The surface this binder is meant to cover is a patch of the response regulator SirA from Endozoicomonas, where a helix lies beside a short stretch of strand and the loop that connects them. The sequence used here may be just one domain of the protein.

Target: MIEVDVELDLKGMSCPMPLLKAKQALSKMNQGEVLRVQATDPGSVRDFACFARISGHKLLASDDTAGVFVFTLEHK

The binder is a nanobody of 116 residues, with three variable loops, CDR1, CDR2 and CDR3.

Starting design: EVQLVESGGGLVQPGRSLTLSCAASGFTVSDYIMGWYRQAPGKQRELVAAIVDEDTYYADSVKGRFTISRDNAKNSIYLQMNSLRPEDTALYYCAATGRLSKTYYWGQGTQVTVSS

Here is the predicted structure of the unmutated complex.
């Protein structure tokens, strides 16, 4: 089980809001800290994958269970 | 007490420009995700532009024409609207939300009408 430092429940929010809140949370976090985000808008899958690649934050996990997407990111 | 006060709306001809302002009190704008939303009659409220830290977001329909900015000294955000079109006609709202909360704070809205 990945140890998580910050959790965000963003279920029910439309894109791009889950990504924007995740970016804000990460900006207040230290290197190596882990953020977990829950979202329900399918556009979040592409948004978080692209964000991780461009920003350099590591996307440790990207899971889909019954329409709830869970993204786990490690601050670079 | 949290307050957001919009200003700068009005009636303008297509192709003209307007600047909307939003003054915030009760919180620091740089600590929040700040945004402009709009709602046209019979439509759902939609995000037009947002600013958080050094990043900005724009809806595709306004990209290249609208610019969001933040002035931390005045605790305010702005929306520069260039090349206005009739479809930009809407009630424009300033909004704020925190990183860990789904709660939004809303202003009263300022009307923008683009018509010949």
């Amino acid at each position: 089980m990945i140890e998580v430092d910050v959790e965000l429940d963003l279920k029910g929010m439309s894109c791009p809001m889950p990504l924007l809140k995740a970016k804000q949370a990460l900006s207040k976090m230290n290197q190596g800290e882990v953020l977990r985000v829950q979202a329900t808008d399918p556009g979040s899958v592409r948004d978080f994958a692209c964000f991780a690649r461009i920003s350099g934050h590591k996307l440790l996990a990207s899971d889909d269970t019954a329409g709830v997407f869970v993204f786990t990111l490690e601050h670079k | 007490e949290v307050q957001l006060v919009e200003s700068g709306g009005g009636l303008v001809q297509p192709g003209r420009s307007l600047t909307l302002s939003c003054a915030a009190s009760g919180f620091t704008v740089s600590d929040y995700i700040m945004g402009w939303y709009r709602q046209a009659p019979g439509k759902q409220r939609e995000l037009v532009a947002a600013i958080v830290d050094e990043d900005t977001y724009y809806a595709d329909s306004v990209k290249g024409r609208f610019t969001i900015s933040r002035d931390n000294a005045k605790n305010s955000i702005y929306l520069q609207m260039n090349s206005l079109r009739p479809e930009d006609t809407a009630l424009y709202y300033c909004a704020a939300t925190g990183r860990l909360s789904k709660t939004y704070y809303w202003g009263q809205g300022t009307q923008v009408t683009v018509s010949s």

Residues are numbered sequentially along each chain, not by an antibody scheme. All structures and outcomes below are computed predictions, and real binding may differ. Each step makes one or more changes to the current lead, the best binder so far. At first this is the starting design, which cannot be placed on the target with confidence.

Problem 1. Explain what Arg99Val and Ser101Thr, both in CDR3, do to binding.

Solution. They leave predicted binding about unchanged. The variant does take up a defined position, with Val99 against the target's Leu8, Gln24 and Ala25, and Thr101 making a backbone hydrogen bond to target Lys21. These contacts bring no clear advantage, so the starting design stays.

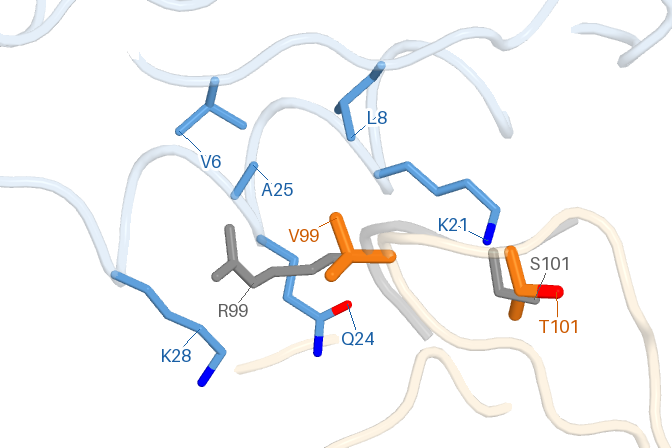
Arg99Val and Ser101Thr, with old side chains in gray, new ones in orange, and target residues including Leu8, Lys21, Gln24 and Ala25 in blue. Only one of the repeated predictions is pictured each time, with dashes for its possible hydrogen bonds; the text goes by what most predictions agree on, which may be fewer bonds.

Problem 2. Make a call on Thr97Asp, Gly98Ser and Ser101Gln together: keep, cut, or indifferent?

Solution. Cut; predicted binding worsens. CDR3 gains a negative charge, loses a flexible glycine and takes a longer polar side chain. Neither design has a reliable position on the target, so no single change can be blamed.

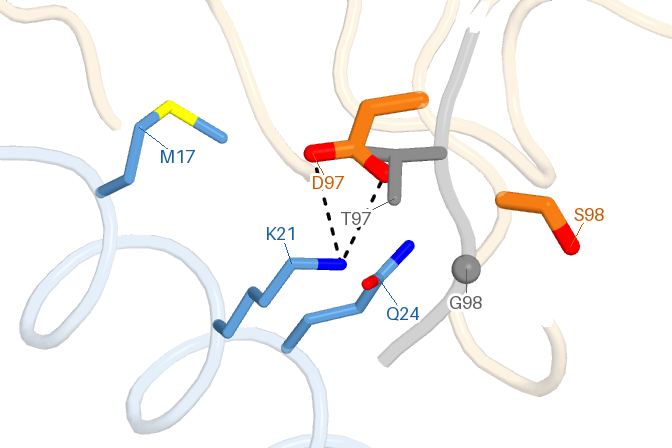
Thr97Asp and Gly98Ser with target Met17, Lys21 and Gln24.

Problem 3. How does the variant with Thr97Asp and Arg99Ser compare with the current lead in affinity?

Solution. It is predicted to match the lead closely. In CDR3, Asp97 forms a salt bridge with target Lys21, while Ser99 rests against that lysine and hydrogen-bonds to target Gln24. The charges are complementary, but the pair gives no net gain and is not carried forward.

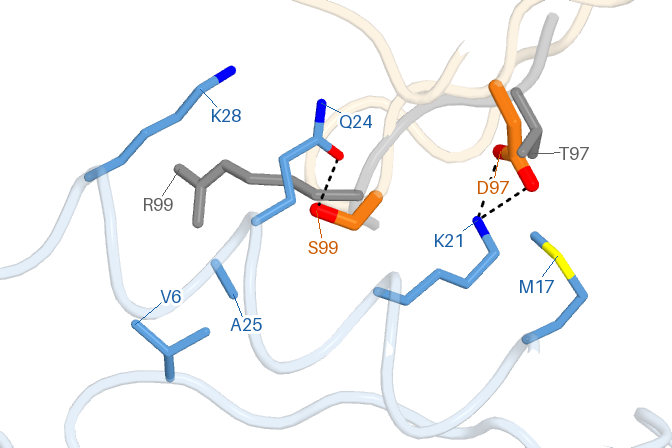
Arg99Ser and Thr97Asp with target residues including Lys21 and Gln24.

Problem 4. What do Asp53Trp, Tyr57Leu and Gly98Asp do to binding?

Solution. They impair modelled binding. CDR2 trades an acid for a bulky ring and a tyrosine for a smaller hydrophobe, while CDR3 gains an acid. With no trustworthy complex before or after, the cause remains open.

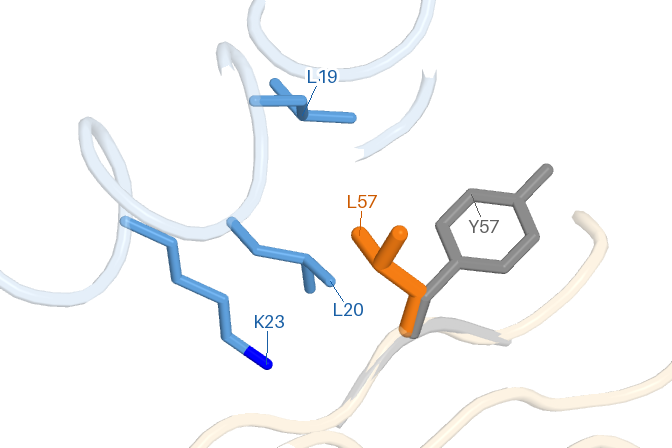
Tyr57Leu with target Leu19, Leu20 and Lys23, the old binder laid onto the new pose.

Problem 5. Keep, cut, or indifferent: what is the call on Ser101Trp?

Solution. Cut; binding is expected to weaken. The largest side chain replaces a small polar one in CDR3. It may be too bulky here, although the binder's placement is too uncertain to show a clash.

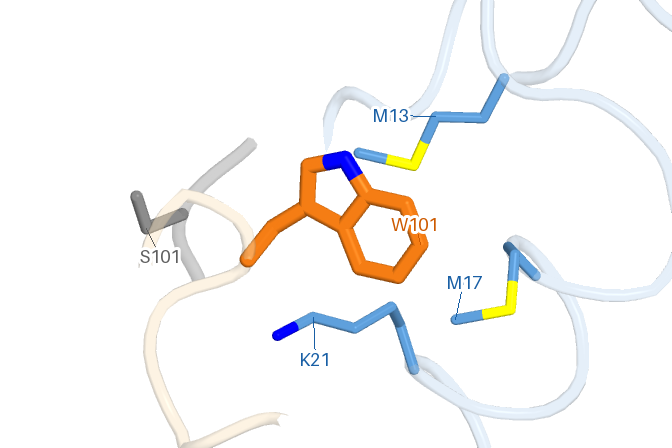
Ser101Trp with target Met13, Met17 and Lys21.

Problem 6. How does the affinity of the Leu100Met variant compare with that of the current lead?

Solution. The two are predicted to be about level. One hydrophobic CDR3 side chain replaces another of similar size, and the binder still finds no definite seat. Leu100 stays.

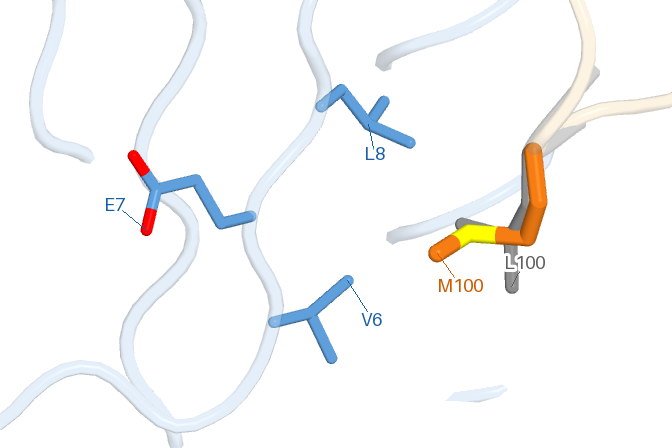
Leu100Met with target Val6, Glu7 and Leu8.

Problem 7. Explain the effect of Ile33Asn and Gly98Thr on binding.

Solution. They weaken predicted binding. A hydrophobic CDR1 residue becomes polar, and the CDR3 glycine gains a branched side chain. Either could matter, and there are no dependable contacts to decide between them.

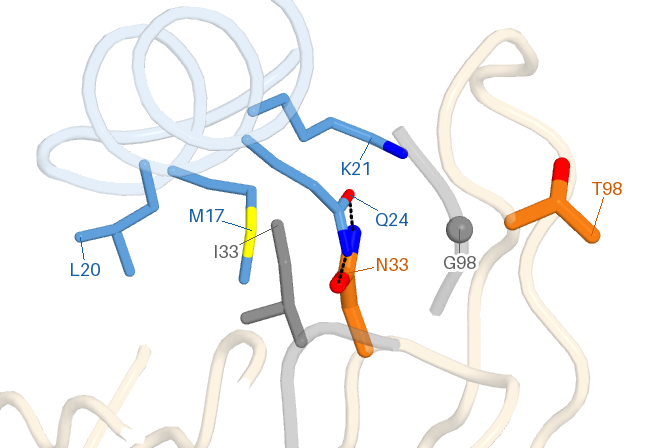
Ile33Asn and Gly98Thr with target Met17, Leu20, Lys21 and Gln24.

Problem 8. Give a call on Thr97Arg: keep, cut, or indifferent?

Solution. Cut; computed binding worsens. The variant's position is uncertain, but in step 3 an aspartate at this CDR3 site reaches target Lys21. A long, positive arginine might therefore be repelled. The starting design remains the current lead.

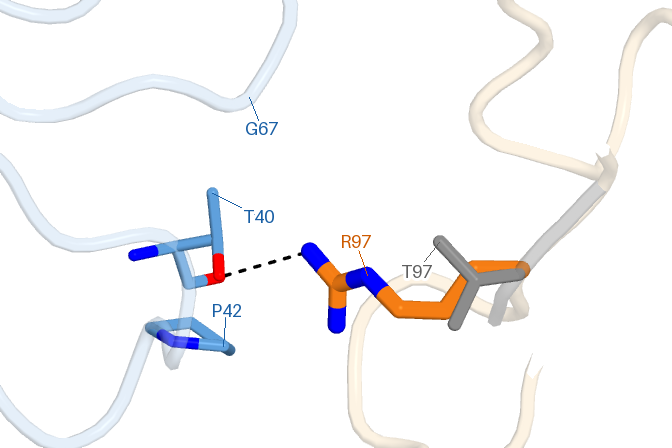
Thr97Arg with target Thr40, Pro42 and Gly67, the old binder laid onto the new pose.

Problem 9. Where does the variant with Ile33Leu and Tyr104Val stand against the current lead in affinity?

Solution. It is predicted to outperform the lead, and it has a defined interface. Leu33 in CDR1 lies against Met17, Leu20 and Lys21 of the target helix, whose nonpolar carbons suit a leucine. Val104 in CDR3 only grazes target Met13. The gain could come from adding the leucine, removing the tyrosine, or both. Both changes pass into the new current lead.

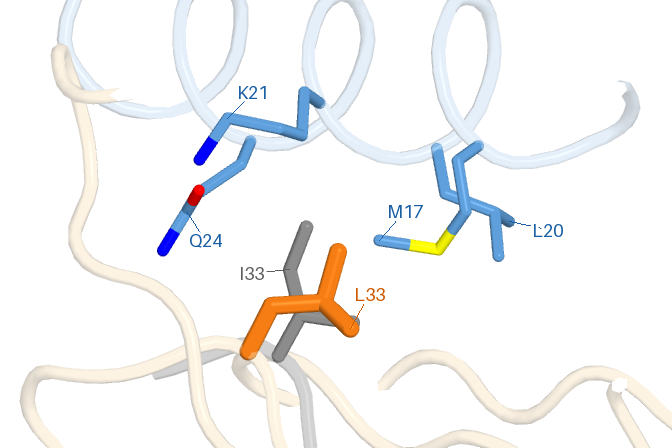
Ile33Leu with target Met17, Leu20, Lys21 and Gln24.

Problem 10. Explain what Leu33Arg, Thr97Phe and Ser101Arg do to binding.

Solution. They greatly impair predicted binding. In the lead, all three positions meet target Lys21: Leu33 by packing, Thr97 by a hydrogen bond and Ser101 by a backbone hydrogen bond. The variant no longer docks reliably. Plausibly, two positive charges and a large ring are poor neighbours for a lysine, though their separate effects are unknown.

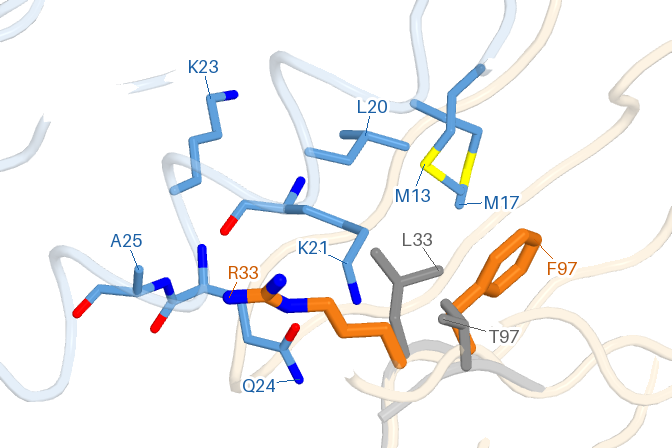
Leu33Arg and Thr97Phe with target residues including Met17, Leu20 and Lys21, the variant laid onto the earlier design's pose.

Problem 11. What is the call on Leu33Ile with Gly98Thr: keep, cut, or indifferent?

Solution. Cut; modelled binding declines. The lead has Leu33 on the target helix and a backbone hydrogen bond from Gly98 to target Lys21, whereas the variant has no settled position. Both new side chains branch close to the backbone, which may restrict the fit, but this step does not separate them.

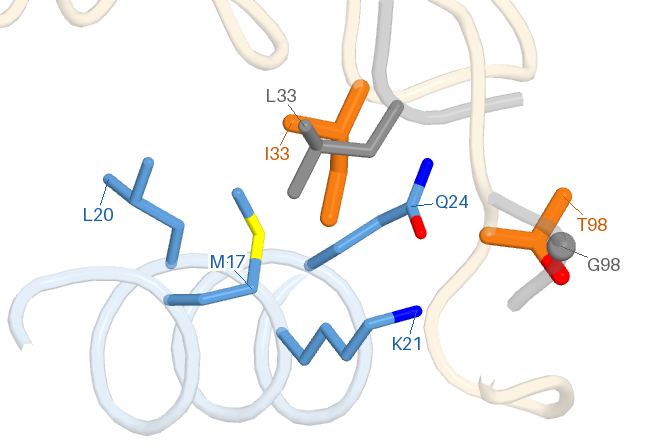
Leu33Ile and Gly98Thr with target Met17, Leu20, Lys21 and Gln24.

Problem 12. Compare the Tyr32Arg variant with the current lead in affinity for the target.

Solution. Their predicted affinities are close. Tyrosine and arginine alike only brush target Gln24, which suggests that this CDR1 position is peripheral. The binder's Tyr57 loses its packing on target Leu20, as does Arg99 on target Gln24, with no evident net cost. Tyr32 stays.

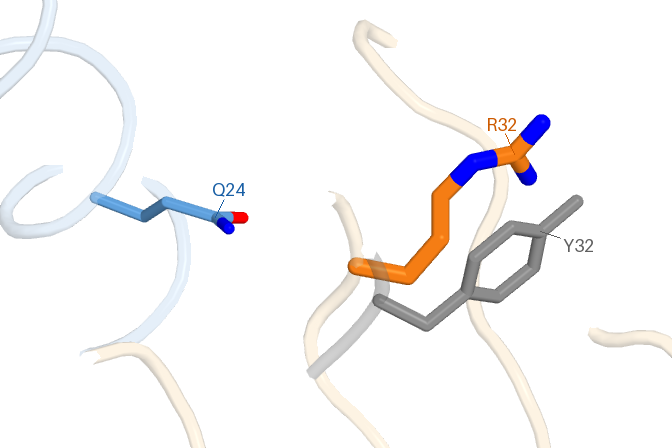
Tyr32Arg with target Gln24.

Problem 13. What happens to binding with Ser101Asp and Lys102Phe?

Solution. Predicted binding falls sharply. In the lead's CDR3, Ser101 makes a backbone hydrogen bond to target Lys21, while Lys102 hydrogen-bonds to the backbone of target Lys11 and lies along target Met13. The variant cannot be placed with confidence. A phenylalanine side chain cannot donate a hydrogen bond, which may matter here, but the aspartate could share the blame.

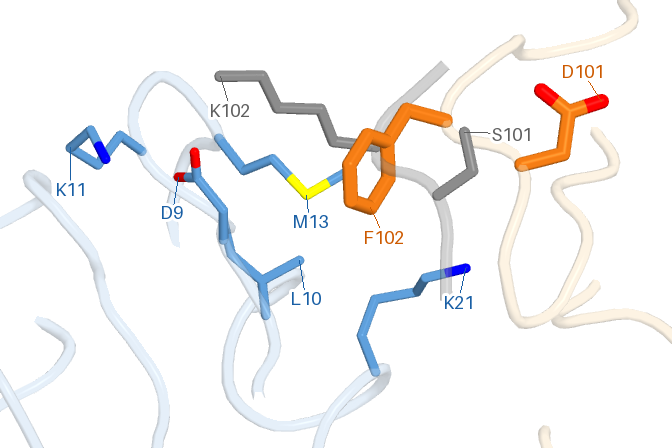
Lys102Phe and Ser101Asp with target Asp9, Leu10, Lys11, Met13 and Lys21.

Problem 14. Make a call on Gly98Thr alone: keep, cut, or indifferent?

Solution. Cut; predicted binding becomes far worse. Gly98 makes a backbone hydrogen bond to target Lys21, and this one change is enough to leave the complex ill-defined. The likely reason is that branched threonine crowds the site or disfavours the loop shape that the bond requires.

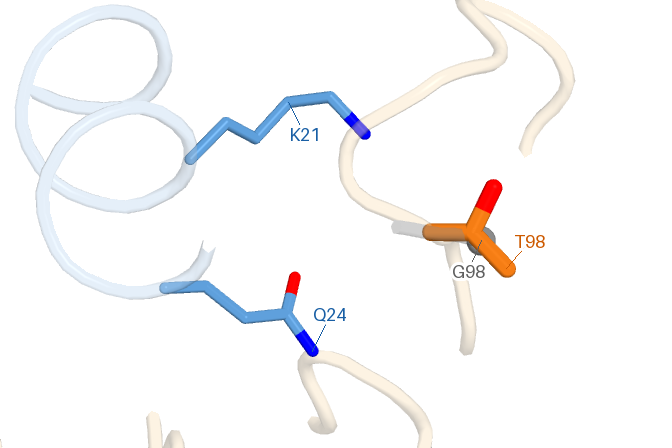
Gly98Thr with target Lys21 and Gln24.

Problem 15. How does the Val104Phe variant compare with the current lead in affinity?

Solution. It is predicted to outperform the lead by a wide margin. Where valine hardly reaches target Met13, phenylalanine packs against both Met13 and Met17, and flexible, sulfur-bearing methionines are good partners for an aromatic ring. The rest of CDR3 seems to settle too: Thr97 gains a backbone hydrogen bond to target Gln24, and Leu100 now touches target Val6 and Ala25. This variant becomes the current lead.

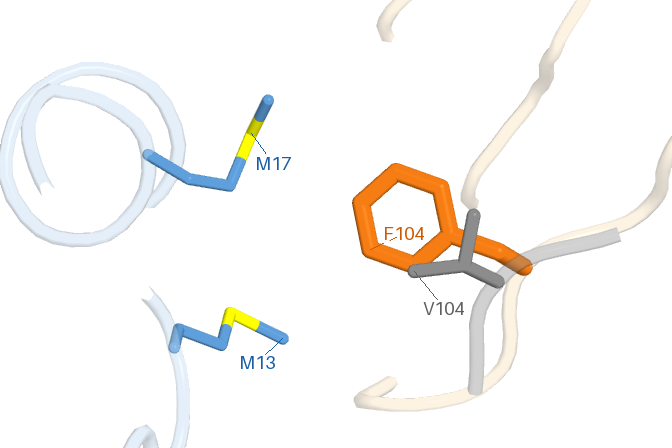
Val104Phe with target Met13 and Met17.

Problem 16. Explain what Gly98Thr does to binding with Phe104 in place.

Solution. It again severely impairs predicted binding. The lead's backbone hydrogen bond from Gly98 to target Lys21 gives way to an uncertain placement. Better packing elsewhere in CDR3 apparently cannot make up for threonine here.

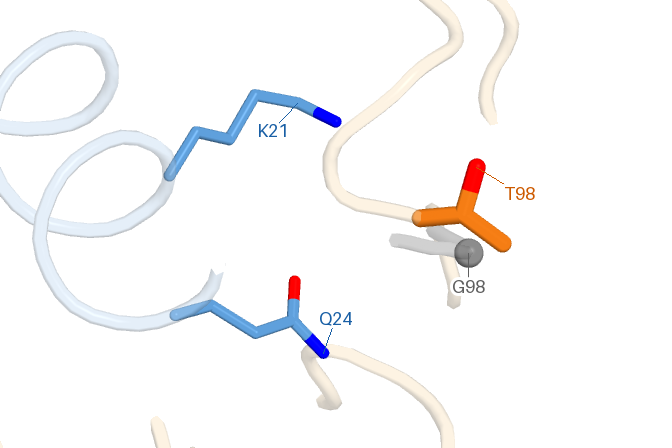
Gly98Thr with the target's Lys21 and Gln24.

Problem 17. Keep, cut, or indifferent: what is the call on Leu33Ile, Thr97Asp and Arg99Val?

Solution. Cut; computed binding worsens greatly. Ile33 touches target Leu20, Lys21 and Gln24, giving up Met17. Asp97 forms a salt bridge with target Lys21 in place of threonine's hydrogen bonds to Lys21 and Gln24. Val99 contacts target Leu8, Lys21 and Gln24, but lacks arginine's hydrogen bonds to the backbone of Gln24 and Ala25 and its packing on Ala25 and Lys28.

Elsewhere, the binder's Asp31 gains a backbone hydrogen bond to target Gln24 and a salt bridge with target Lys28. However, its Leu47 leaves target Met17, and its Asp53 and Gly98 lose their hydrogen bonds to target Ser27 and Lys21, respectively. The new salt bridges seem not to repay these losses.

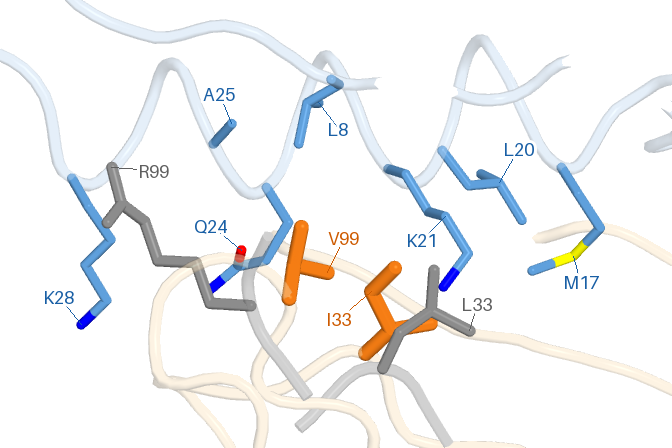
Arg99Val and Leu33Ile with target residues including Leu8, Leu20, Lys21 and Gln24.

Problem 18. Where does the variant with Leu33Ile, Gly98Ser and Arg99Tyr stand against the current lead in affinity?

Solution. It is expected to outperform the lead. Tyr99 spans the target's strand and helix, touching Leu8, Lys21, Gln24, Ala25 and Lys28, with a backbone hydrogen bond to Gln24. Ser98, small and unbranched, retains the backbone hydrogen bond to target Lys21. Ile33 again exchanges target Met17 for Gln24.

The binder's Asp31 gains a backbone hydrogen bond to target Gln24, and its Lys102 reaches target Asp9. In return, Leu47 leaves target Met17, Leu100 leaves target Val6, and Thr97 loses its backbone bond to target Gln24. The broad tyrosine contact is a plausible source of the gain, but no variant isolates it. All three changes are carried forward.

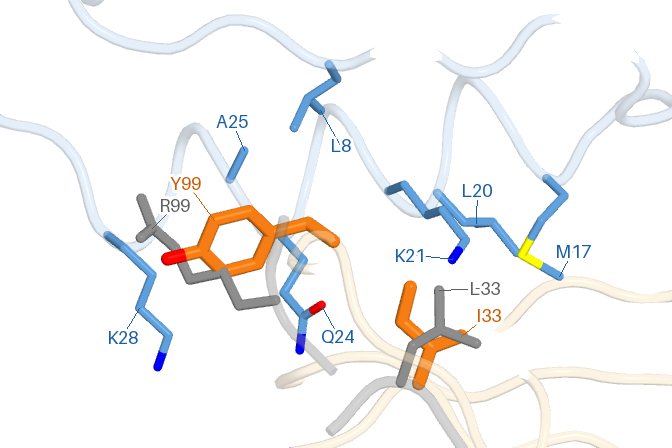
Arg99Tyr and Leu33Ile with target residues including Leu8, Lys21, Gln24, Ala25 and Lys28.

Problem 19. Explain what Phe104Trp does to binding.

Solution. It impairs predicted binding. Either ring rests on target Met17, but with tryptophan the binder's Lys102 loses its contact with target Leu10 and its hydrogen bond to the backbone of target Lys11. The larger ring may nudge this part of CDR3 away from the target loop. Phe104 stays.

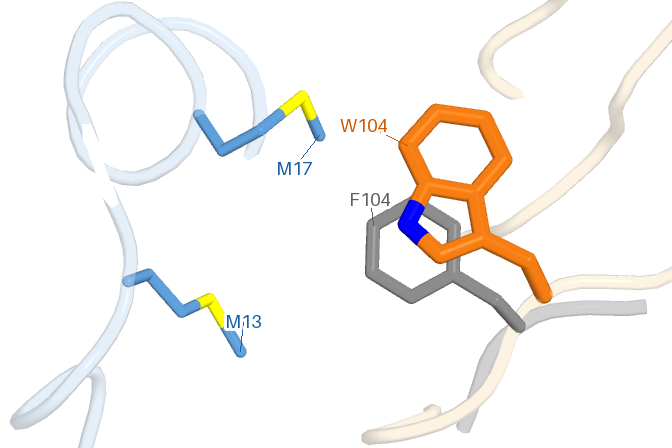
Phe104Trp with target Met13 and Met17.

The best design of the series is the one from step 18. It differs from the start by Gly98Ser, Arg99Tyr and Tyr104Phe, position 33 having returned to isoleucine. Its predicted binding is far better than that of the start, and its interface is modelled with confidence.

Final design: EVQLVESGGGLVQPGRSLTLSCAASGFTVSDYIMGWYRQAPGKQRELVAAIVDEDTYYADSVKGRFTISRDNAKNSIYLQMNSLRPEDTALYYCAATSYLSKTFYWGQGTQVTVSS

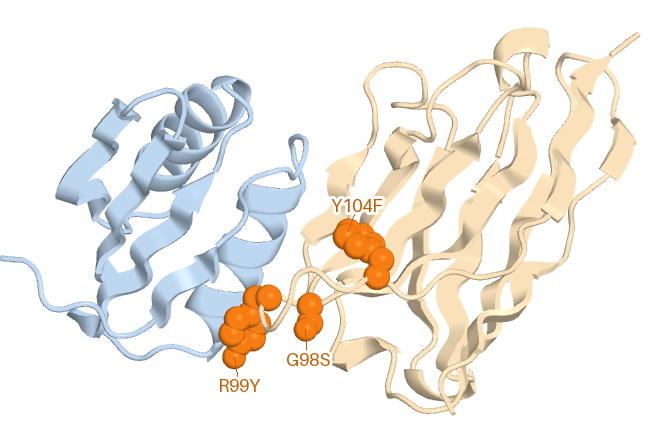
The whole final complex, with the target in pale blue, the binder in pale orange, and side chains that differ from the start as orange spheres.

Against this target, the predictions favor a CDR3 that gathers around target Lys21, with a hydrogen bond from Thr97 and backbone hydrogen bonds from small residues: glycine or serine at 98, and serine at 101. They favor phenylalanine at 104, against target Met17, over both the smaller valine and the larger tryptophan. The best design also has a broad tyrosine at 99, bridging target Leu8 and the helix, and a lysine at 102 that pairs with target Asp9 and hydrogen-bonds to the backbone of target Lys11.

Outside CDR3, they favor leucine or isoleucine at 33, against target Leu20 and Lys21. The binder's Leu47 and Val52 add packing on target Pro16 and Gln24, and its Asp31, Asp53 and Asp55 make polar contacts with target Gln24, Ser27 and Lys23, respectively.

The predictions most clearly disfavor threonine at binder position 98. They also count against arginine at 97 and tryptophan at 101 or 104. On the weaker evidence of combined changes, they discourage adding positive charge around target Lys21, replacing the binder's Lys102, and giving up hydrogen bonds and packing in exchange for salt bridges.